# Recognition of CheW by a Helical Minibinder

An isoleucine on a β-strand of CheW, a chemotaxis protein from Betaproteobacteria, offers its branched, nonpolar side chain to an approaching partner. Here that partner is an 87-residue minibinder. All structures and binding changes described below are computed, not measured.

Target sequence: MTANTIEQASLHEYLAYSLGEEGFAVDILKVREIRGYEPPTRIAGAPAHIRGVIDLRGTIVPIVDMRIHAGFANPKLDDSTVVIILDLGQRMVGMVVDGVSDVMRIGAKDIRPVPEMNGFDADYLTGLATHDGAMLMVVDVAALFRTMAGTAAVAEAA

Starting binder: SNNPLLMNKKQLRTYMKIRFRKLAIAYMEKLAAKGKSKKFLKEFDKEALKALKKFLKKNAKKSKRKQSKEFKKFYKKHEKKFEALLN

This is the structural model for those sequences.
């Protein structure tokens, strides 16, 4: 019996987060922790969406502002702003989001394929989930940070 | 470590849910590797969810500092309980 059998047989649990008015979901197994936002140490010459790095118990973790990456003009920093620390296996990344809402179980039957949209193709968006009447975009964060401009360089600097 | 004073109460409750659900899932994987049935694992998960809901309800009106302190005890107690099931 392997760990894959449990994942295939059970409902997956997700952390719901927001960027502006849009809702997203990430598998909690990829989430190391969450914390309130504090300004990270800046990296000279980094792309705008790279806020800097933090020292998380001896590990240097790059901090990526998802609001800036998604093109929001005036990302706010307030008491709802959260850094989600992700464990991507061989590295960690912190993503800054407008807020987190809850941990929820979403069954496979409630996750539908991302509709094909003209001019839009994001392989890190793996499904459209519904939960309590709300629509959440399911994000494969390993894929997101593998393809995001500038994150490989920042991760290696860390 | 996470500083609970850097989170509002809603964020702290979400943090506690993440931590405990990950702990429970990790032990479900270990129990499955030890040959526990799907019925056993389903009951384990149900009991873990029940314990978490009871903890969160009991501690909801306490200060963030007190909730964090109580959660550390709750987490350690259940970690020991789950570990014992592997024997």
């Amino acid at each position: 019996m392997t760990a894959n059998t449990i994942e295939q047989a059970s409902l997956h649990e997700y952390l719901a987060y927001s960027l502006g008015e849009e809702g997203f979901a990430v598998d909690i197994l990829k989430v190391r922790e969450i914390r309130g936002y504090e300004p990270p140490t800046r990296i000279a010459g980094a792309p705008a969406h790279i806020r800097g790095v933090i020292d998380l118990r001896g590990t240097i973790v790059p901090i990526v502002d998802m609001r800036i990456h998604a093109g929001f003009a005036n990302p706010k920093l307030d008491d709802s702003t959260v850094v989600i620390i992700l464990d991507l296996g061989q590295r960690m990344v912190g993503m800054v989001v407008d807020g987190v809402s809850d941990v929820m179980r979403i069954g496979a039957k409630d996750i539908r394929p991302v509709p094909e949209m003209n001019g839009f193709d994001a392989d890190y968006l793996t499904g459209l989930a519904t939960h309590d009447g709300a629509m959440l975009m399911v994000v494969d964060v390993a894929a997101l940070f593998r393809t995001m401009a500038g994150t490989a360089a920042v991760a290696e600097a860390a | 470590s996470n500083n609970p004073l850097l989170m509002n109460k809603k964020q702290l409750r979400t943090y506690m849910k993440i931590r405990f659900r990950k702990l429970a899932i990790a032990y479900m994987e270990k129990l499955a590797a030890k040959g526990k049935s799907k019925k056993f694992l389903k009951e384990f998960d149900k009991e873990a969810l029940k314990a978490l809901k009871k903890f969160l309800k009991k501690n909801a009106k306490k200060s963030k500092r007190k909730q964090s302190k109580e959660f550390k005890k709750f987490y350690k107690k259940h970690e020991k309980k789950f570990e014992a099931l592997l024997n």

The isoleucine is the target's Ile34. The binder's first helix lies across it and extends toward the target's N-terminal helix. Each mutant is compared with the parent sequence, meaning the best design up to that point.

## M28A

Introduced into the parent sequence, M28A is predicted to leave binding about the same. Met28, on the binder's first helix, only grazes the target's Ile6, as does alanine. The long side chain appears dispensable, as does a contact lost between binder Ile18 and target Val103. The mutation is not retained.

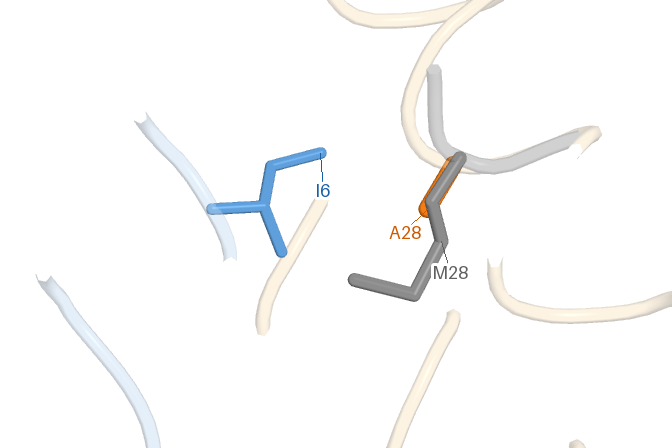
M28A beside the target's Ile6, with the old side chain gray, the new one orange and target residues blue. These views use one predicted model apiece and draw its polar contacts as dashes; the text counts only contacts that most of the models share.

## T14S, Y15F and R21M

This triple mutant shows far poorer predicted binding and is set aside. In the parent's first helix, Thr14 rests on the target's Ile34, Tyr15 covers Glu33 and Ile34, and Arg21 forms a salt bridge with Glu13. The mutations remove a methyl group, a hydroxyl and a positive charge, respectively. The mutant cannot be placed reliably on the target. Losing the salt bridge may matter, but the effects cannot be separated.

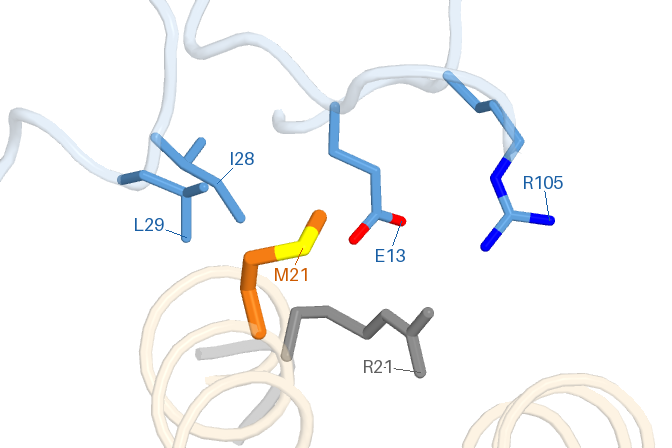
R21M overlaid on the parent's pose, with the target's Glu13, Ile28, Leu29 and Arg105.

## Q11L

With Q11L, predicted affinity is probably indistinguishable from the parent's. Gln11, early in the first helix, hydrogen-bonds to the target backbone at Asp79 and Ser80 and touches Val82. Leucine gives up those bonds but lies against Ile34, Arg35 and Val82. Nonpolar contact plausibly compensates for the polar contact lost. Gln11 stays.

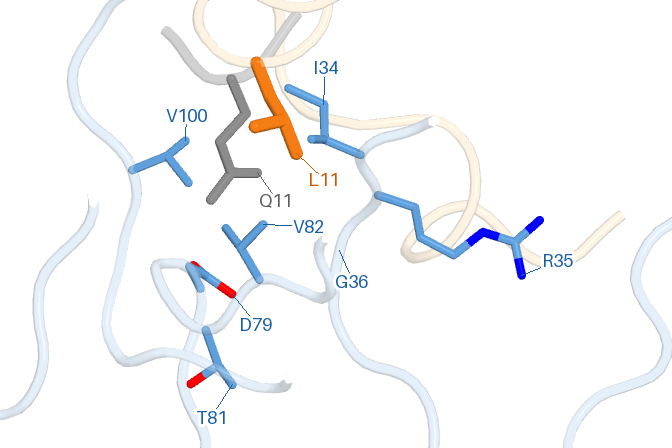
Q11L among target residues including Ile34, Arg35, Asp79 and Val82.

## N2D, Q11V and K22Q

Together, these mutations severely impair predicted binding, and none is kept. Position 2, in the binder's N-terminal loop, barely reaches the target as either residue. Val11 exchanges glutamine's hydrogen bonds for contact with the target's Ile34 and Val100, while still touching Val82. In mid-helix, Lys22 lies along the target's Ile28 and Leu29 and bonds to the Val31 backbone. Gln22 bonds to the backbone of Ile28 and Val31 but loses the packing. Lysine's long hydrocarbon stem may be missed, although no single mutation can be blamed.

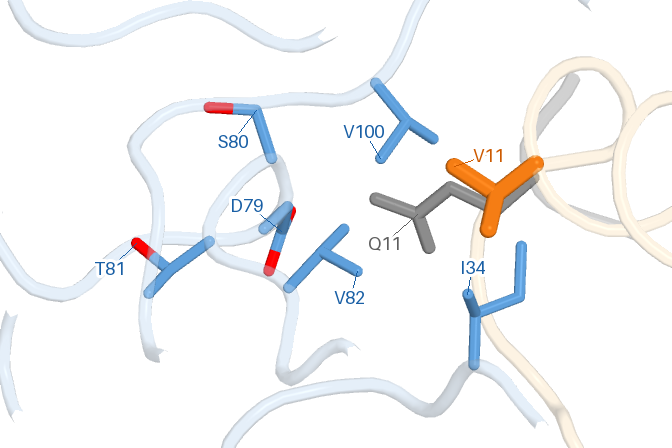
Q11V with nearby target residues, including Ile34, Asp79, Ser80, Val82 and Val100.

## E29Y

The E29Y mutant shows much weaker modelled binding and is discarded. Glutamate and tyrosine both reach from the first helix to the target's Ile6, and the mutant adds a contact between binder Lys38 and target Gln8. An aromatic ring might seem a natural partner for isoleucine, and these contacts do not explain the loss.

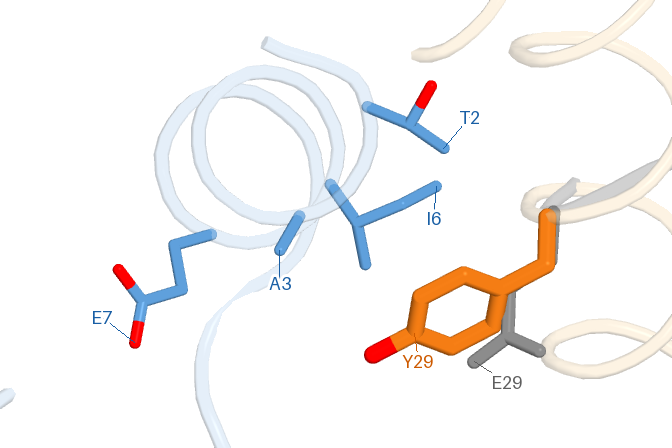
E29Y beside the target's Thr2, Ala3, Ile6 and Glu7.

## K22P

K22P probably binds far more loosely than the parent, according to the prediction. Proline can reproduce neither lysine's reach along the target's Ile28 and Leu29 nor its side-chain hydrogen bonding, and no dependable binding geometry emerges. Lacking a backbone amide hydrogen, proline may also distort the helix that carries most of the interface. Lys22 remains.

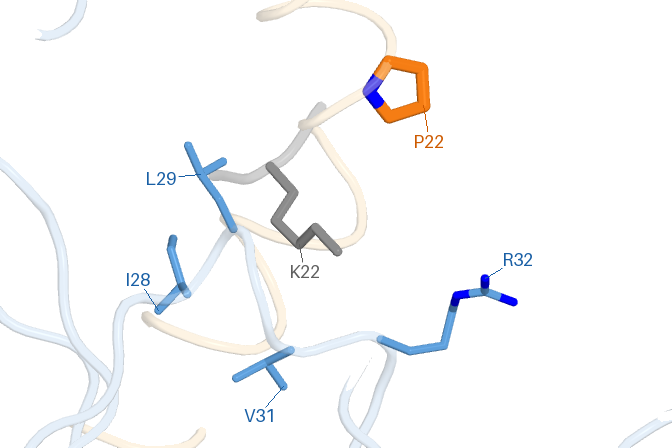
K22P overlaid on the parent's pose, near the target's Ile28, Leu29, Val31 and Arg32.

## K17W

Placed in the parent sequence, K17W weakens predicted binding and is not adopted. Lys17, on the first helix, pairs with the target's Asp102 and leans against Val103. Tryptophan keeps only the Val103 contact. The binder's Arg13 takes up a salt bridge with Asp102, but its Lys22 loses contact with the target's Ile28. The bulky, neutral ring seems a poorer fit than a slender cation.

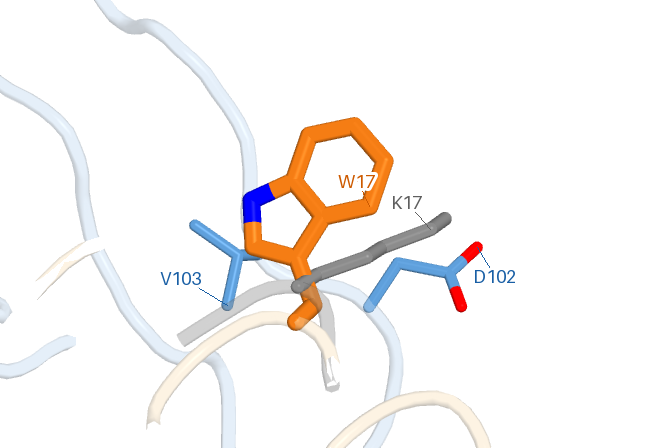
K17W next to the target's Asp102 and Val103.

## L6N, T14Y and I18L

This mutant shows a large drop in computed affinity and is dropped. In the binder's loop, Asn6 keeps leucine's contact with the target's Glu38 and adds a hydrogen bond. Tyr14 leaves Ile34 for Val100, Ser101 and Asp102, bonding to the Ser101 backbone. Leu18 retains Val31 and Ile34 but trades Leu15 and Val103 for Ile28 and Glu33. Farther along, binder Ile25 and Ala32 lose their contacts. The new hydrogen bonds apparently cannot offset the disturbed packing, whichever mutation causes it.

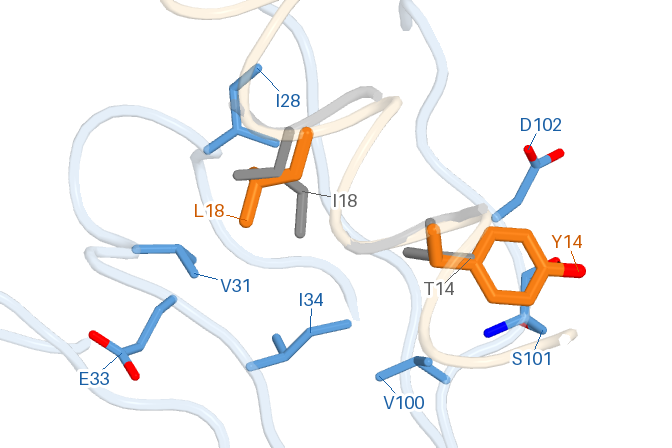
I18L and T14Y with the target's Ile28, Val31, Glu33, Ile34 and Val100 to Asp102.

## I25V

I25V is predicted to be a looser binder than the parent. Valine, one carbon shorter, still meets the target's Leu29, and binder Lys22 gains a bond to that residue's backbone. However, Lys22 loses the target's Ile28, and binder Ile18 loses Val103. The larger side chain may help seat this stretch of helix, and Ile25 is kept.

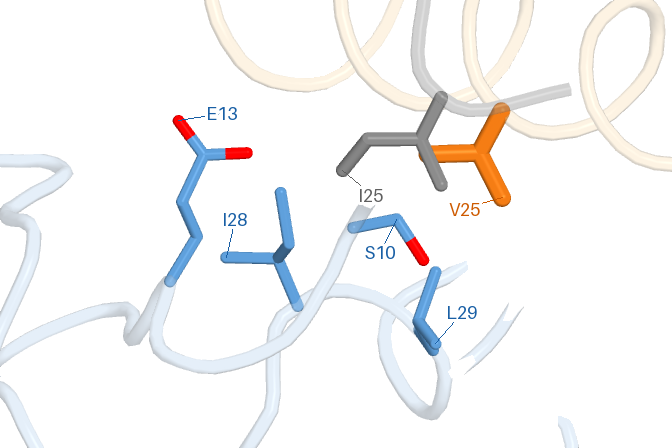
I25V near the target's Ser10, Glu13, Ile28 and Leu29.

## T14V

Substituted into the parent sequence, T14V strengthens predicted binding. Valine has nearly the shape of threonine, with a methyl in place of the hydroxyl. It preserves the contact with the target's Ile34 and adds Val100. The likely benefit is that a wholly nonpolar side chain now fills a nonpolar spot without added bulk. This mutant becomes the parent sequence.

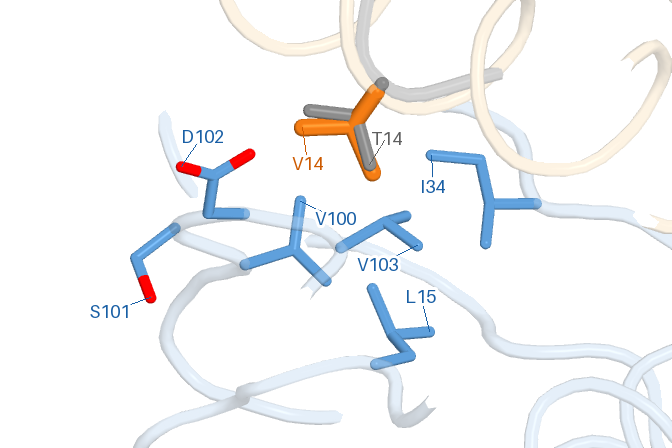
T14V amid the target's Leu15, Ile34 and Val100 to Val103.

## I18T

The I18T mutant shows far weaker predicted binding and is not carried forward. The parent's Ile18 nestles among the target's Leu15, Val31 and Ile34. Threonine touches only Val31, and the binder's Val14, one turn away, loses Ile34 as well. A smaller, more polar residue probably leaves this hydrophobic patch underfilled.

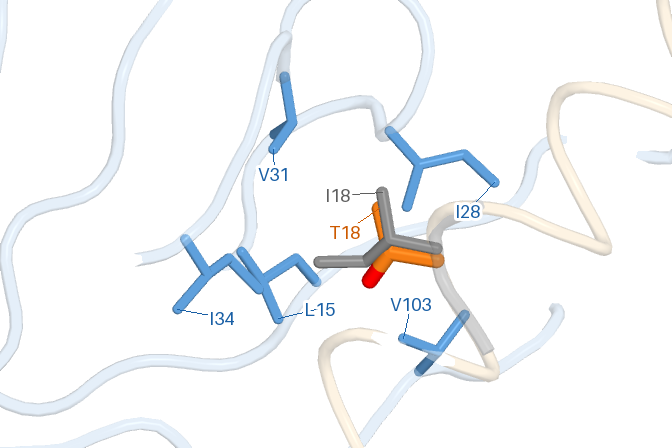
I18T facing the target's Leu15, Ile28, Val31, Ile34 and Val103.

## K38R

For K38R, modelled binding is probably no different from the parent's. Lys38, on the binder's second helix, has no persistent target partner in this parent, and arginine only brushes the target's Gln8. Exchanging cations at the rim appears to matter little, and lysine stays.

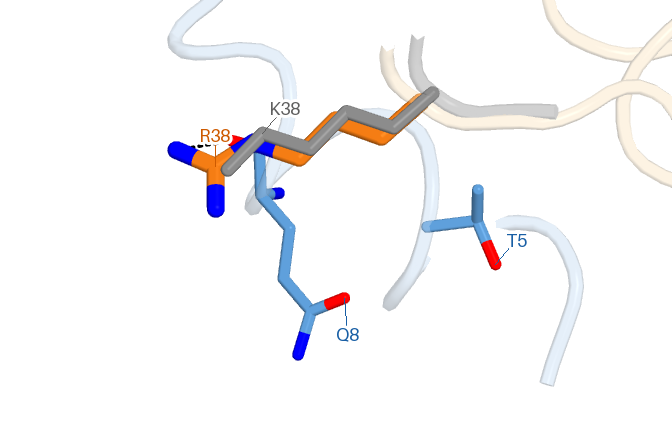
K38R near the target's Thr5 and Gln8.

## K17R

In the parent background, K17R impairs predicted binding and is rejected. Arginine preserves both the salt bridge with the target's Asp102 and the contact with Val103, so the contacts offer no clear explanation. Taken with K17W, the result suggests that side-chain size or shape matters here, since charge alone is insufficient.

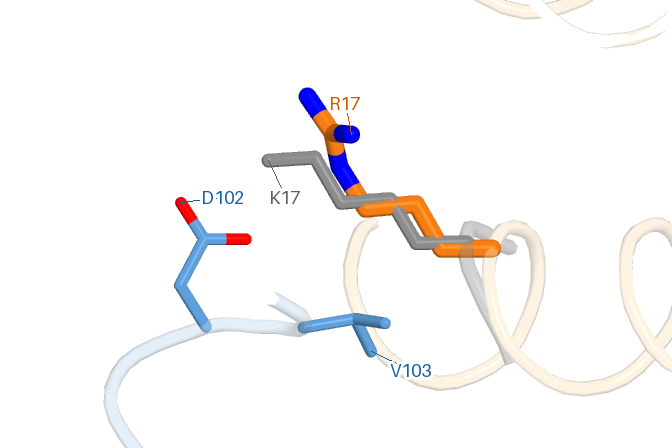
K17R with the target's Asp102 and Val103.

## N3W, Y15Q and R19Q

This triple mutant shows better predicted binding. In the binder's loop, Asn3 has no lasting contact, and Trp3 only skims the target's Glu33. On the first helix, Gln15 keeps tyrosine's contact with Ile34, touches Glu33 and hydrogen-bonds to the Ile34 backbone. Gln19 bonds to the backbone of the target's Arg32, whereas Arg19 has no steady partner. Binder Gln11 loses its bond to Ser80.

Glutamine amides are well suited to the exposed backbone of a strand, which may explain the gain, although no mutation is tested alone. All three enter the parent sequence.

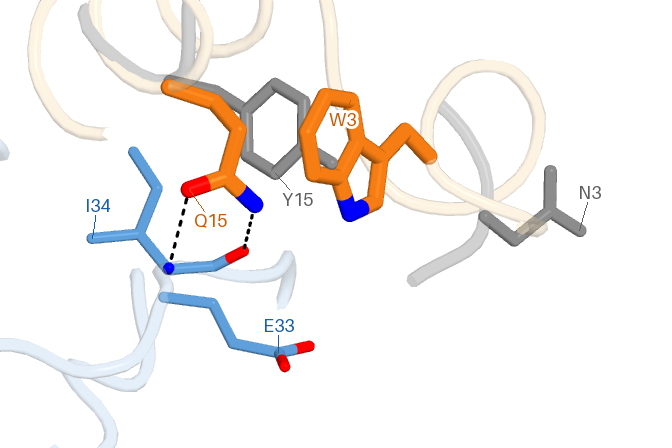
Y15Q and N3W beside the target's Glu33 and Ile34.

## N8Q, K22R and D45A

This combination is expected to bind much more loosely than the parent and is not retained. In the binder's loop, Gln8 turns a glancing contact with the target's Asp79 into a backbone hydrogen bond. Arg22 keeps the bond to Val31 but leaves Ile28 for the like-charged Arg32. On the second helix, Ala45 touches the target's Ala9 and escapes aspartate's proximity to Glu13, but forfeits the salt bridge with Arg105. Binder Ile18 also loses Leu15. Repulsion and the lost ion pair are plausible causes, with their shares unknown.

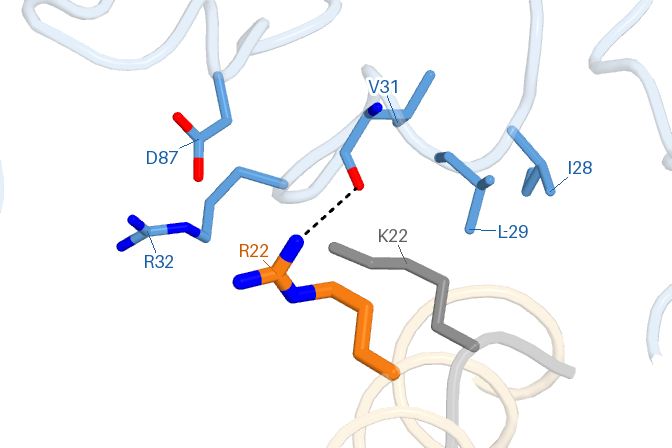
K22R among the target's Ile28, Leu29, Val31, Arg32 and Asp87.

## The final design

The best design carries N3W, T14V, Y15Q and R19Q. It is predicted to bind far better than the starting binder, through a confidently modelled interface.

Final binder: SNWPLLMNKKQLRVQMKIQFRKLAIAYMEKLAAKGKSKKFLKEFDKEALKALKKFLKKNAKKSKRKQSKEFKKFYKKHEKKFEALLN

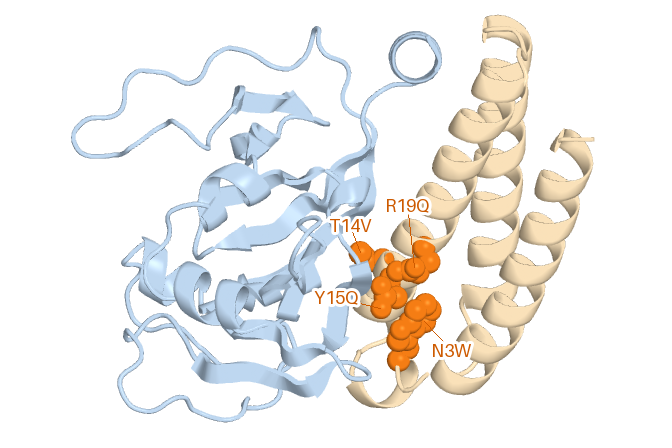
The final complex, with the target pale blue, the binder pale orange and side chains that differ from the start as orange spheres.

## What CheW asks of a binder

The predictions favor a first helix that fits closely over the target's nonpolar residues: valine at binder position 14 against Ile34 and Val100, isoleucine at 18 against Leu15, Val31 and Ile34, and isoleucine at 25 against Leu29. Alongside these, they favor glutamines at 15 and 19, bonded to the target's strand backbone, though that evidence comes from a combined mutant.

Lysine is preferred at binder position 17, opposite Asp102, and at 22, spanning Ile28 and the Val31 backbone. The salt bridges from binder Arg21 to Glu13 and from binder Asp45 to Arg105 seem worth preserving, although neither is tested alone. The binder tolerates leucine at 11, alanine at 28 and arginine at 38.

The predictions argue against smaller side chains at binder positions 18 and 25, tryptophan or arginine at 17, proline at 22 and tyrosine at 29. They also caution that an added hydrogen bond is no assurance of improvement when the surrounding packing is lost.